# Substitutions in a nanobody against a DUF952 protein

The target is a DUF952 domain-containing protein from the Terrabacteria group.

Target sequence: MKILHICAKDDWQQATARGEYLADSLENEGFIHCSRSEQVEKVANSFYVGLPGLVLLHIDADRLTAEVKWEAADGDEFPHIYGPINLDAVVEIEEFEPGEDGLFKYPS

Starting nanobody, numbered sequentially: QVQLQESGGGLVQAGGSLRLSCAASGNINSSWAMGWYRQAPGKEREFVAGIISSMTSYADSVKGRFTISRDNAKNTVYLQMNSLKPEDTAVYYCAAATRSNLGGYWGQGTQVTVSS

The predicted pose of the binder on its target:
């Protein structure tokens, strides 16, 4: 099953040097926020309006060493990764840039 | 429940400066997206500036003139507005988005009027 994570390209590059991906939410909330492809546009436009230099990490959930929980939020269910993301679970890195109005489009 | 309250709006001459404040009643952390939006009469609300974690973003029309910042101790987000133009006249809204509320929390707005 494939899930997506939005992050700064620089944060992904630091993860490749470190050997695993860590997000601030792991320390602050205990898990890393992910999305289904259908949820990405709304999340991006809620949190990342106008921010360049983002990537989408395409994650094969079956390759994760950490537990994935699907938890209720915003009237929907979102996948949460309860631990670091092992790099071999990331199967694609997609550049993710806003339009001229600062808004993202992500057709699902 | 989070309540947001803007302050610092008013009348200012073109070329002048204002600092808007957005005080939050709830516990806000760096994982929340905080931002400023504005709406001029007869226009759609537009993005002005945002902050999440250590990242900031700005609409092209305000880059170099406006600075968003956050004071963790005061649970407050600021918008420093310099070199103001009549085109910056609008009601300015503070907003916060969280993972449980993607539509976000919104303040009531504060009027900024820039006279020529």
């Amino acid at each position: 099953m494939k899930i997506l994570h939005i992050c700064a390209k620089d944060d992904w590059q630091q993860a490749t040097a470190r050997g695993e991906y860590l997000a601030d939410s792991l320390e602050n909330e205990g898990f890393i926020h992910c999305s289904r492809s259908e949820q990405v546009e709304k999340v991006a436009n809620s949190f990342y309006v106008g921010l360049p230099g983002l990537v989408l990490l395409h994650i094969d959930a079956d390759r994760l060493t950490a537990e994935v929980k699907w938890e209720a939020a915003d009237g929907d269910e979102f996948p949460h990764i309860y631990g670091p993301i092992n790099l071999d679970a990331v199967v694609e890195i997609e550049e993710f840039e806003p339009g001229e109005d600062g808004l993202f489009k992500y057709p699902s | 429940q989070v309540q947001l309250q803007e302050s610092g709006g008013g009348l200012v001459q073109a070329g002048g400066s204002l600092r808007l404040s957005c005080a939050a009643s709830g516990n806000i952390n760096s994982s929340w997206a905080m931002g400023w939006y504005r709406q001029a009469p007869g226009k759609e609300r537009e993005f002005v500036a945002g902050i999440i974690s250590s990242m900031t973003s700005y609409a092209d029309s305000v880059k170099g003139r406006f600075t968003i910042s956050r004071d963790n101790a005061k649970n407050t987000v600021y918008l420093q507005m310099n070199s103001l133009k009549p085109e910056d006249t609008a009601v300015y809204y503070c907003a916060a988005a969280t993972r449980s509320n993607l539509g976000g929390y919104w303040g009531q707005g504060t009027q900024v009027t820039v006279s020529s």

Every structure here, and every verdict on whether binding rises, falls or holds, is computed rather than measured.

## CDR3 and CDR1 around the target's Phe47

Round 1 makes the substitution R99K in the binder's CDR3, where Arg99 rests against the target's His33 and Phe47. Suppose it were present: would the nanobody be a poorer predicted binder?

Yes, a far poorer one. Lys99 keeps the His33 contact but loses Phe47, and the pose shifts. Since the charge is unchanged, side-chain shape or hydrogen bonding probably matters more here. The starting design remains the template, the best design so far, on which the next round builds.

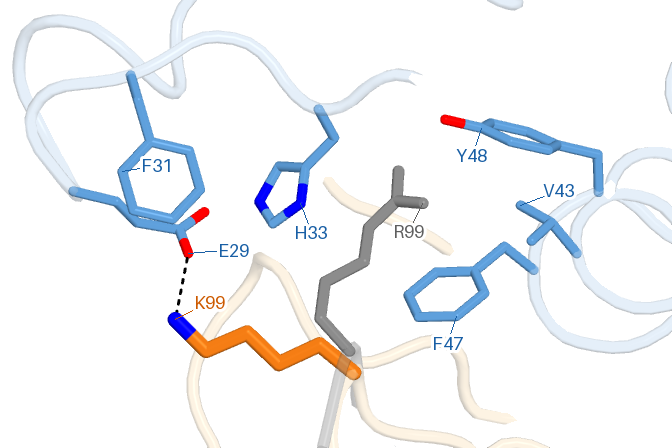
R99K, with the old side chain in gray, the new one in orange, and target residues including His33, Phe47 and Tyr48 in blue. These views use one predicted model apiece and draw its polar contacts as dashes; the text goes by what most predictions agree on, which may be fewer bonds.

Round 2 tries A33S in CDR1, where the binder's Ala33 lies against the target's Phe47. Is this variant a weaker or stronger predicted partner?

Apparently neither. Ser33 keeps the contact and adds a hydrogen bond to the backbone of Phe47. That bond may only repay the cost of taking the hydroxyl out of water. The template keeps alanine.

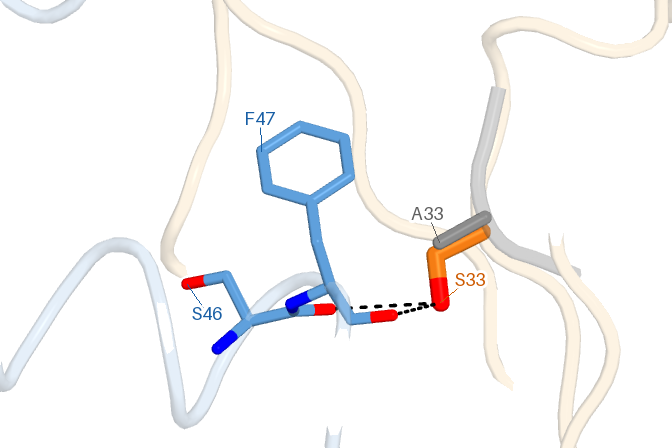
A33S beside the target's Ser46 and Phe47.

Round 3 brings T98V to CDR3, where the binder's Thr98 only grazes the target's Phe47. Is the variant expected to bind less well than the template?

Yes, far less well, and it cannot be placed reliably on the target. Valine resembles threonine in shape but lacks its hydroxyl, which might support the loop's conformation. The contacts alone do not explain the loss, and Thr98 stays.

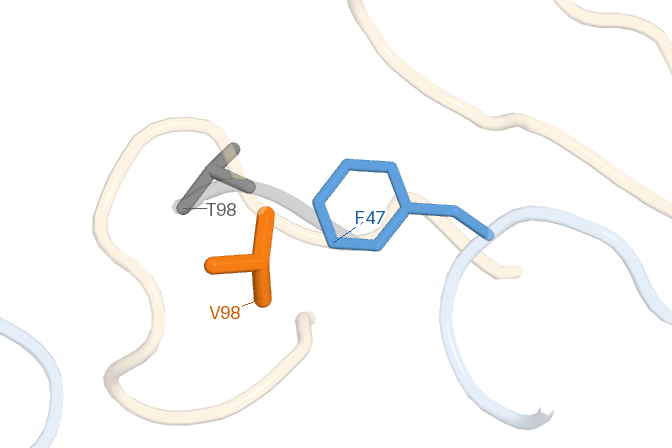
T98V near the target's Phe47, with the variant laid onto the earlier design's pose.

## CDR2 and CDR3 against the target's loops

Round 4 tests S57V in CDR2. The binder's Ser57 hydrogen-bonds to the backbone of the target's Val49 and sits against Gly50 and Leu51 in the same loop. What does the substitution do to predicted affinity?

It reduces it sharply, leaving no dependable model of the complex. Valine's side chain cannot make the hydrogen bond, and it probably presses a nonpolar group against polar backbone. Serine is retained.

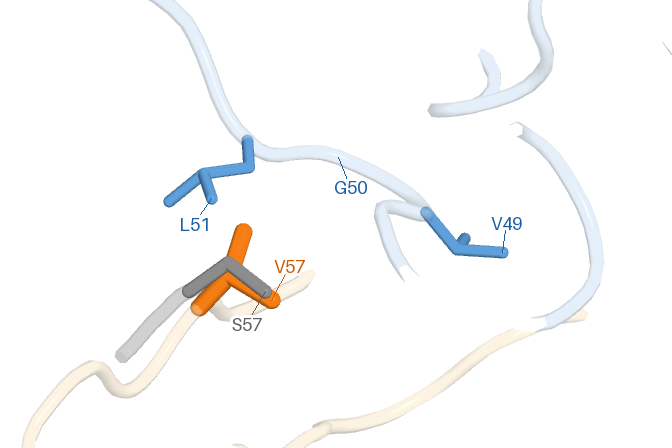
S57V with the target's Val49, Gly50 and Leu51.

Round 5 makes N101G in CDR3, where the binder's Asn101 has only marginal contact with the target's Asp74. Does this reduce the computed affinity?

Yes, greatly, and no convincing pose emerges. So faint a contact hardly accounts for this, but glycine may make the loop too flexible to position its neighbours. The template is unchanged.

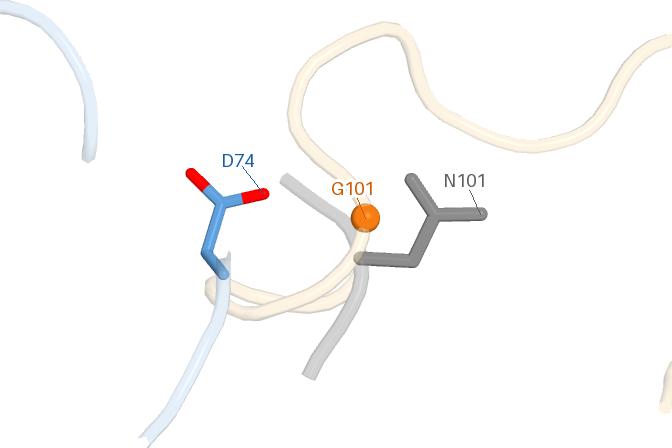
N101G near the target's Asp74, with the variant laid onto the earlier design's pose.

## CDR3 beside the target's His33

Round 6 applies R99Q to the binder's arginine that leans on the target's His33 and Phe47. Suppose glutamine stood there: would the model show a poorer binder?

No, a better one. In a shifted pose, Gln99 contacts the target's His5, Ile6, His33 and Tyr48. Its side chain hydrogen-bonds to the backbone of Ile6, and its own backbone bonds to the target's Ser35. The binder's Asn29 gains contacts with the target's Asp24, Ser25 and Asn28, while the binder's Ile52, Met55 and Ala97 give up some packing. A neutral amide that both donates and accepts hydrogen bonds seems to suit this partly polar site. R99Q joins the template.

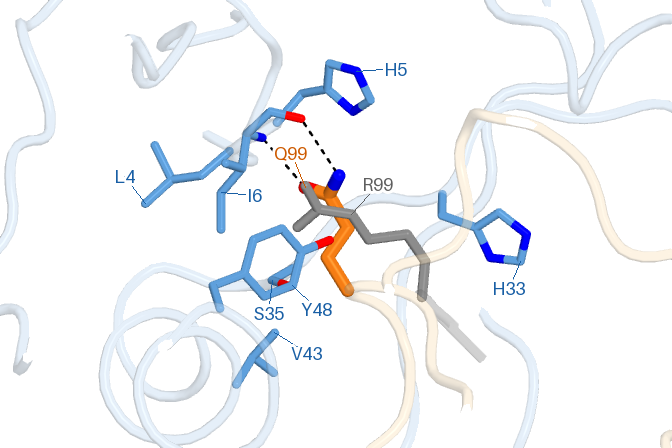
R99Q among the target's His5, Ile6, His33, Ser35 and Tyr48, with the old binder laid onto the new pose.

Round 7 tries Q99Y, replacing the glutamine that bonds to the target's Ile6 and Ser35. Is this variant predicted to be a weaker or stronger partner?

Weaker, it appears. The pose shifts, and Tyr99 lies against the target's His33, Val43 and Phe47 without those hydrogen bonds. The binder's Ile52, Met55 and Ala97 recover their packing, but its Asn29 loses contacts. Aromatic packing seemingly does not make up for the lost polar interactions, so Gln99 stays.

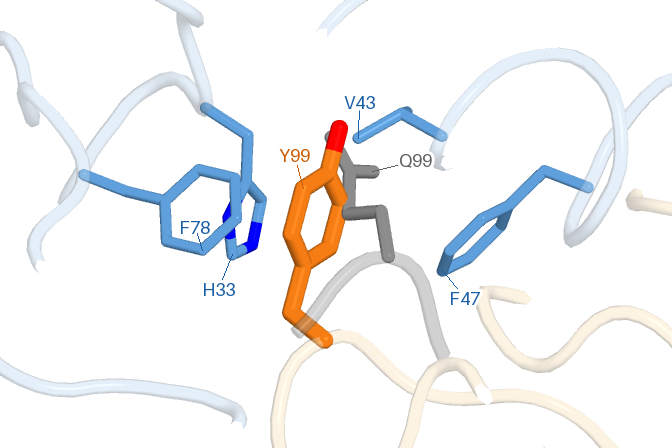
Q99Y with the target's His33, Val43 and Phe47, the old binder laid onto the new pose.

## The target's acidic patch and the rest of the binding surface

Round 8 makes W32Y in CDR1, where the binder's Trp32 touches and hydrogen-bonds to the target's Glu29. Does the modelled variant bind less well than the template?

No, it binds better in the prediction. Tyr32 keeps both interactions while CDR1 adjusts. The binder's Ile28 gains a backbone hydrogen bond to the target's Asn28, and the binder's Ser31 loses its bonds to the target backbone at Asp24 and Ser25. The smaller ring and its hydroxyl may fit the carboxylate better, though the gain could lie in the surrounding adjustments. W32Y is carried forward.

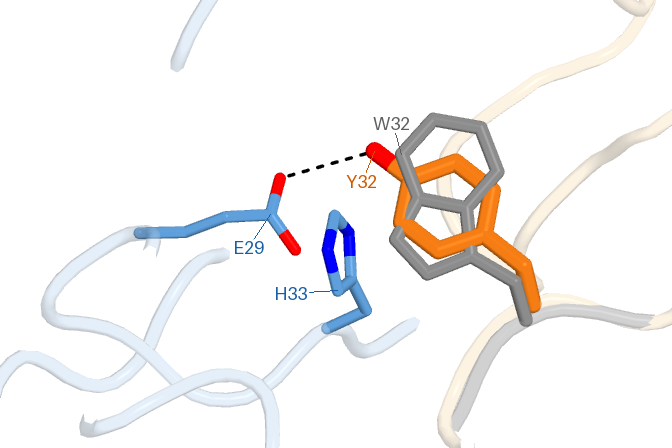
W32Y beside the target's Glu29 and His33.

Round 9 combines S30R, Y32R and S57T. In the template, the binder's Ser30, Tyr32 and Ser57 hydrogen-bond to the target's Asp24, Glu29 and Val49 backbone, respectively. What does the trio do to predicted affinity?

It leaves it about where it was. Arg30 forms a salt bridge with the target's Asp11, and Arg32 pairs with its Asp24 and Glu29. Thr57 bonds to the target backbone at Gly50, while the binder's Ile28 and Asn29 lose hydrogen bonds to the target's Asn28. Salt bridges often yield little once desolvation is paid for, though gains and losses among the substitutions could also cancel. None is adopted.

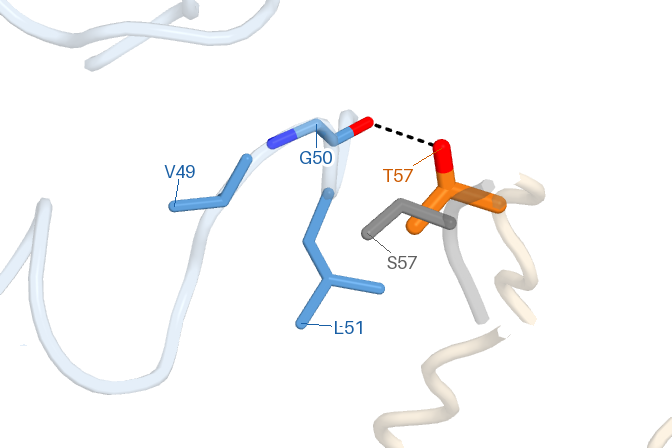
S57T with the target's Val49, Gly50 and Leu51.

Round 10 tests S57G, removing the binder side chain that bonds to the target's Val49 backbone and rests on its Gly50 and Leu51. Does this reduce the expected affinity?

Yes, by a wide margin. Gly57 merely brushes Gly50 and Leu51, and the binder's Met55 loses contact with the target's Leu54. In this template, the hydroxyl probably helps fasten CDR2 to the target loop. The substitution is set aside.

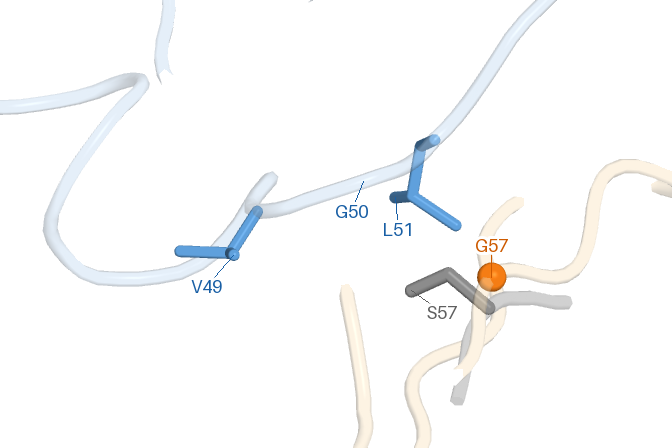
S57G beside the target's Val49, Gly50 and Leu51.

Round 11 groups Y32S, G50R and G104L. The binder's Tyr32 bonds to the target's Glu29. The binder's Gly50 scarcely reaches the target's Leu51, and the binder's Gly104 skims the target's Phe47 and Asp74. Suppose all three substitutions were present: would predicted binding be poorer?

Yes, much poorer. The pose shifts and Ser32 loses Glu29. Arg50 bonds to the backbone of the target's Ser46 and contacts its Val49, while Leu104 hardly engages. Losing the tyrosine or crowding either glycine site could be responsible, but the effects cannot be separated. The template stands.

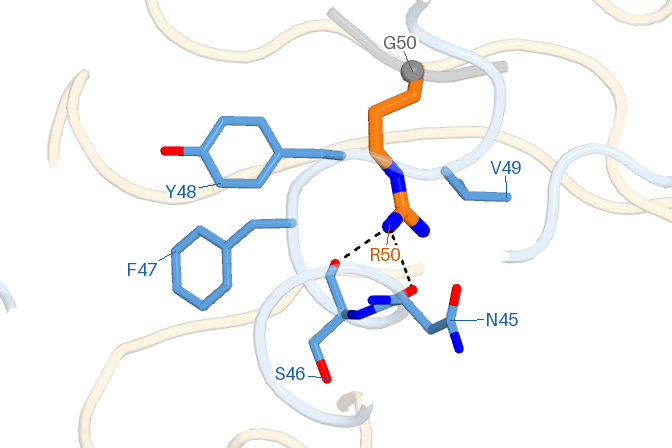
G50R near the target's Ser46, Phe47 and Val49.

Round 12 makes Y32L, I51L and N101T. Besides Tyr32, which bonds to the target's Glu29, it alters two lightly engaged binder residues: Ile51, near the target's Leu51, and Asn101, near the target's Val43, Phe47, Asp74 and Phe78. Is this a weaker or stronger computed partner?

Far weaker, it appears, with no trustworthy pose to inspect. Leucine's side chain cannot hydrogen-bond to Glu29, and the other substitutions may disturb loop shape, but none can be singled out. All are dropped.

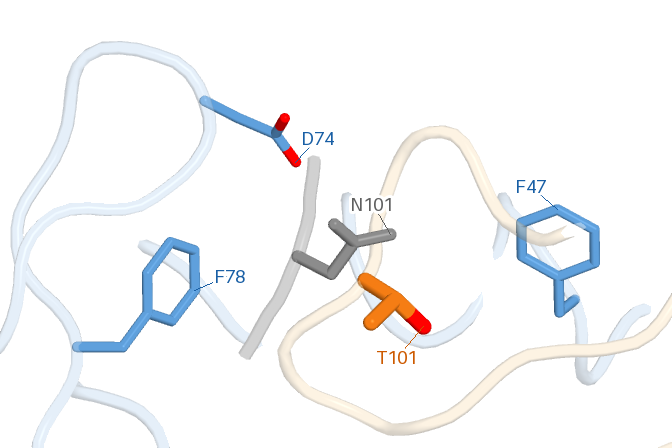
N101T with the target's Phe47, Asp74 and Phe78.

## CDR3 and CDR1 near the target's histidines

Round 13 tries S100G in CDR3. The binder's Ser100 hydrogen-bonds to the target's His33 and His80 and nestles against its His33 and Phe78. Is the variant predicted to bind less well than the template?

Yes, much less well. Gly100 loses both bonds and has only glancing contact with the target's Val43, Phe47 and Phe78, while CDR1 contacts are reshuffled. Having no side chain here probably leaves a gap beside His33 and loosens the loop. The template keeps serine.

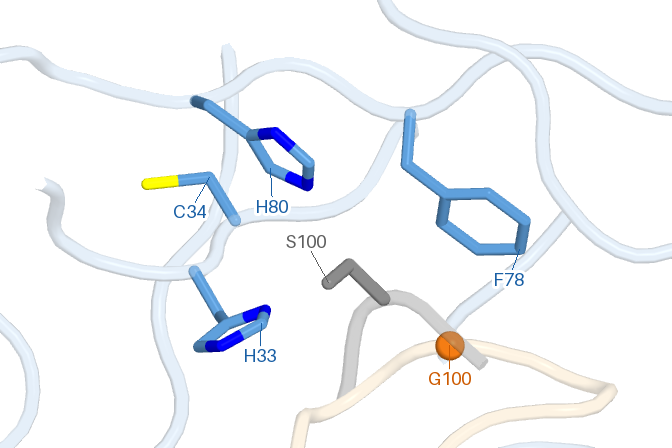
S100G among the target's His33, Phe78 and His80.

Round 14 makes Y32F, removing only the hydroxyl from the binder's tyrosine that touches and bonds to the target's Glu29. What does that do to modelled affinity?

It reduces it. Phe32 still lies against Glu29 but cannot hydrogen-bond to it, and the binder's Gln99 loses contact with the target's Cys34. This suggests that tyrosine contributes through its hydroxyl, so Tyr32 stays.

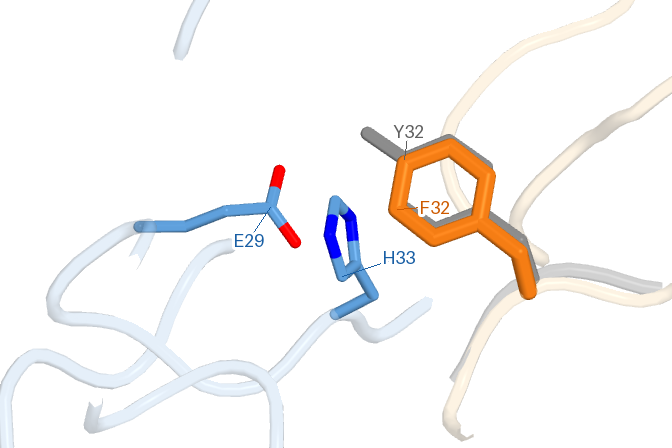
Y32F beside the target's Glu29 and His33.

Round 15 combines A33S, S57G and S100L. The binder's Ala33 now only skirts the target's Phe47 and Tyr48. The binder's Ser57 bonds to the target's Val49 backbone, and the binder's Ser100 to the target's His33 and His80. Does the combination reduce predicted affinity?

No, it raises it. The pose shifts: Ser33 contacts the target's Phe47 and bonds to its backbone, Gly57 makes little contact, and Leu100 rests on the target's His33. The binder's own framework Phe47 gains contacts with the target's Gly50 and Gly102, while the binder's Ile28 and Asn29 lose some of theirs.

Alone, A33S is neutral in the starting design and S57G is very costly in this template. Leucine may therefore favor a pose that no longer needs the Ser57 hydroxyl, but no variant isolates S100L. All three enter the template together.

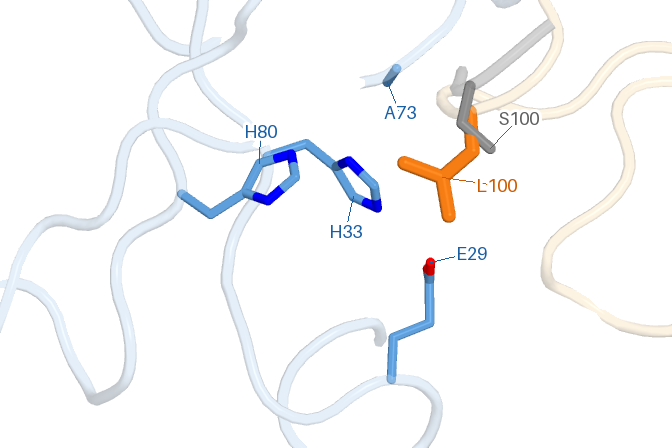
S100L with the target's Glu29, His33, Ala73 and His80, the old binder laid onto the new pose.

## CDR3 between the target's helix and Asp74

Round 16 tests L102G. The binder's Leu102 fits against the target's helical Lys42, Val43 and Ser46 and its loop residue Asp74, and hydrogen-bonds through its own backbone to Ser46 and Asp74. Suppose glycine replaced it: would a poorer binder be expected?

Yes, a far poorer one, with no reliable placement on the target. Glycine could in principle make the same backbone bonds, so the leucine side chain probably supplies both packing and the restraint that aligns them. Leu102 stays.

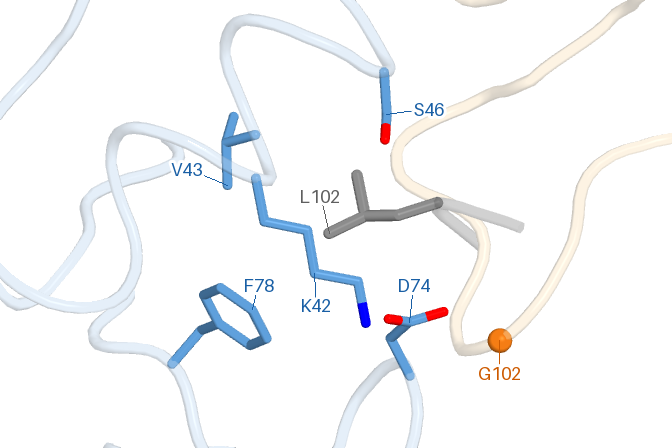
L102G near the target's Lys42, Val43, Ser46 and Asp74, with the variant laid onto the earlier design's pose.

## The whole interface

The best design comes from round 15 and carries W32Y, A33S, S57G, R99Q and S100L. It is predicted to bind far better than the starting nanobody, with a confidently modelled interface.

Final sequence: QVQLQESGGGLVQAGGSLRLSCAASGNINSSYSMGWYRQAPGKEREFVAGIISSMTGYADSVKGRFTISRDNAKNTVYLQMNSLKPEDTAVYYCAAATQLNLGGYWGQGTQVTVSS

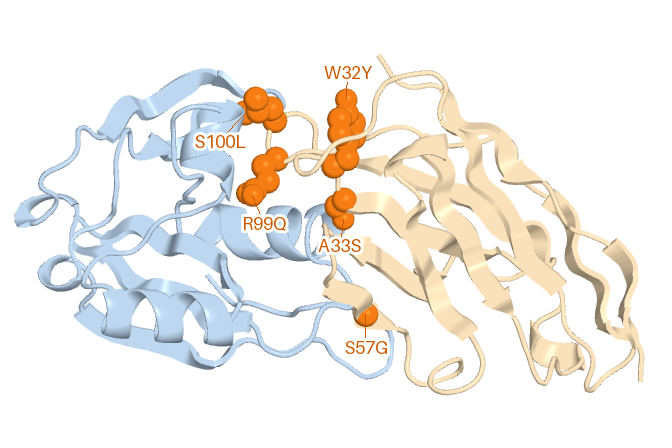
The final complex, with the target in pale blue, the binder in pale orange and the side chains that differ from the start as orange spheres.

The predictions favor an interface carried by CDR3. The binder's Leu102 spans the target's helix and Asp74. At binder position 99, neutral glutamine is preferred over arginine, lysine or tyrosine, and in the final pose it contacts the target's His33 and Phe47 and hydrogen-bonds to its Tyr48. Binder position 100 appears to need a side chain against His33, either serine or, alongside Ser33 and Gly57, leucine.

In CDR1, the predictions favor tyrosine, a ring with a hydrogen-bond donor, at position 32, although its bond to the target's Glu29 is seen before the last pose shift and is not among the final contacts. The binder's Ser33 supplies a small hydrogen-bonding group, while its hydrophobic Phe47, Ile52 and Met55 cover the target's stretch from Phe47 to Leu51.

The predictions argue against glycine at binder positions 100 to 102, and against valine in place of the hydroxyl-bearing residue at 57 or 98. Glycine at 57 is favored only in company with Ser33 and Leu100, and the combination that adds salt bridges brings no net gain. Even binder residues that hardly meet the target, such as Thr98 and Asn101, are best preserved, probably because they shape the loop that does.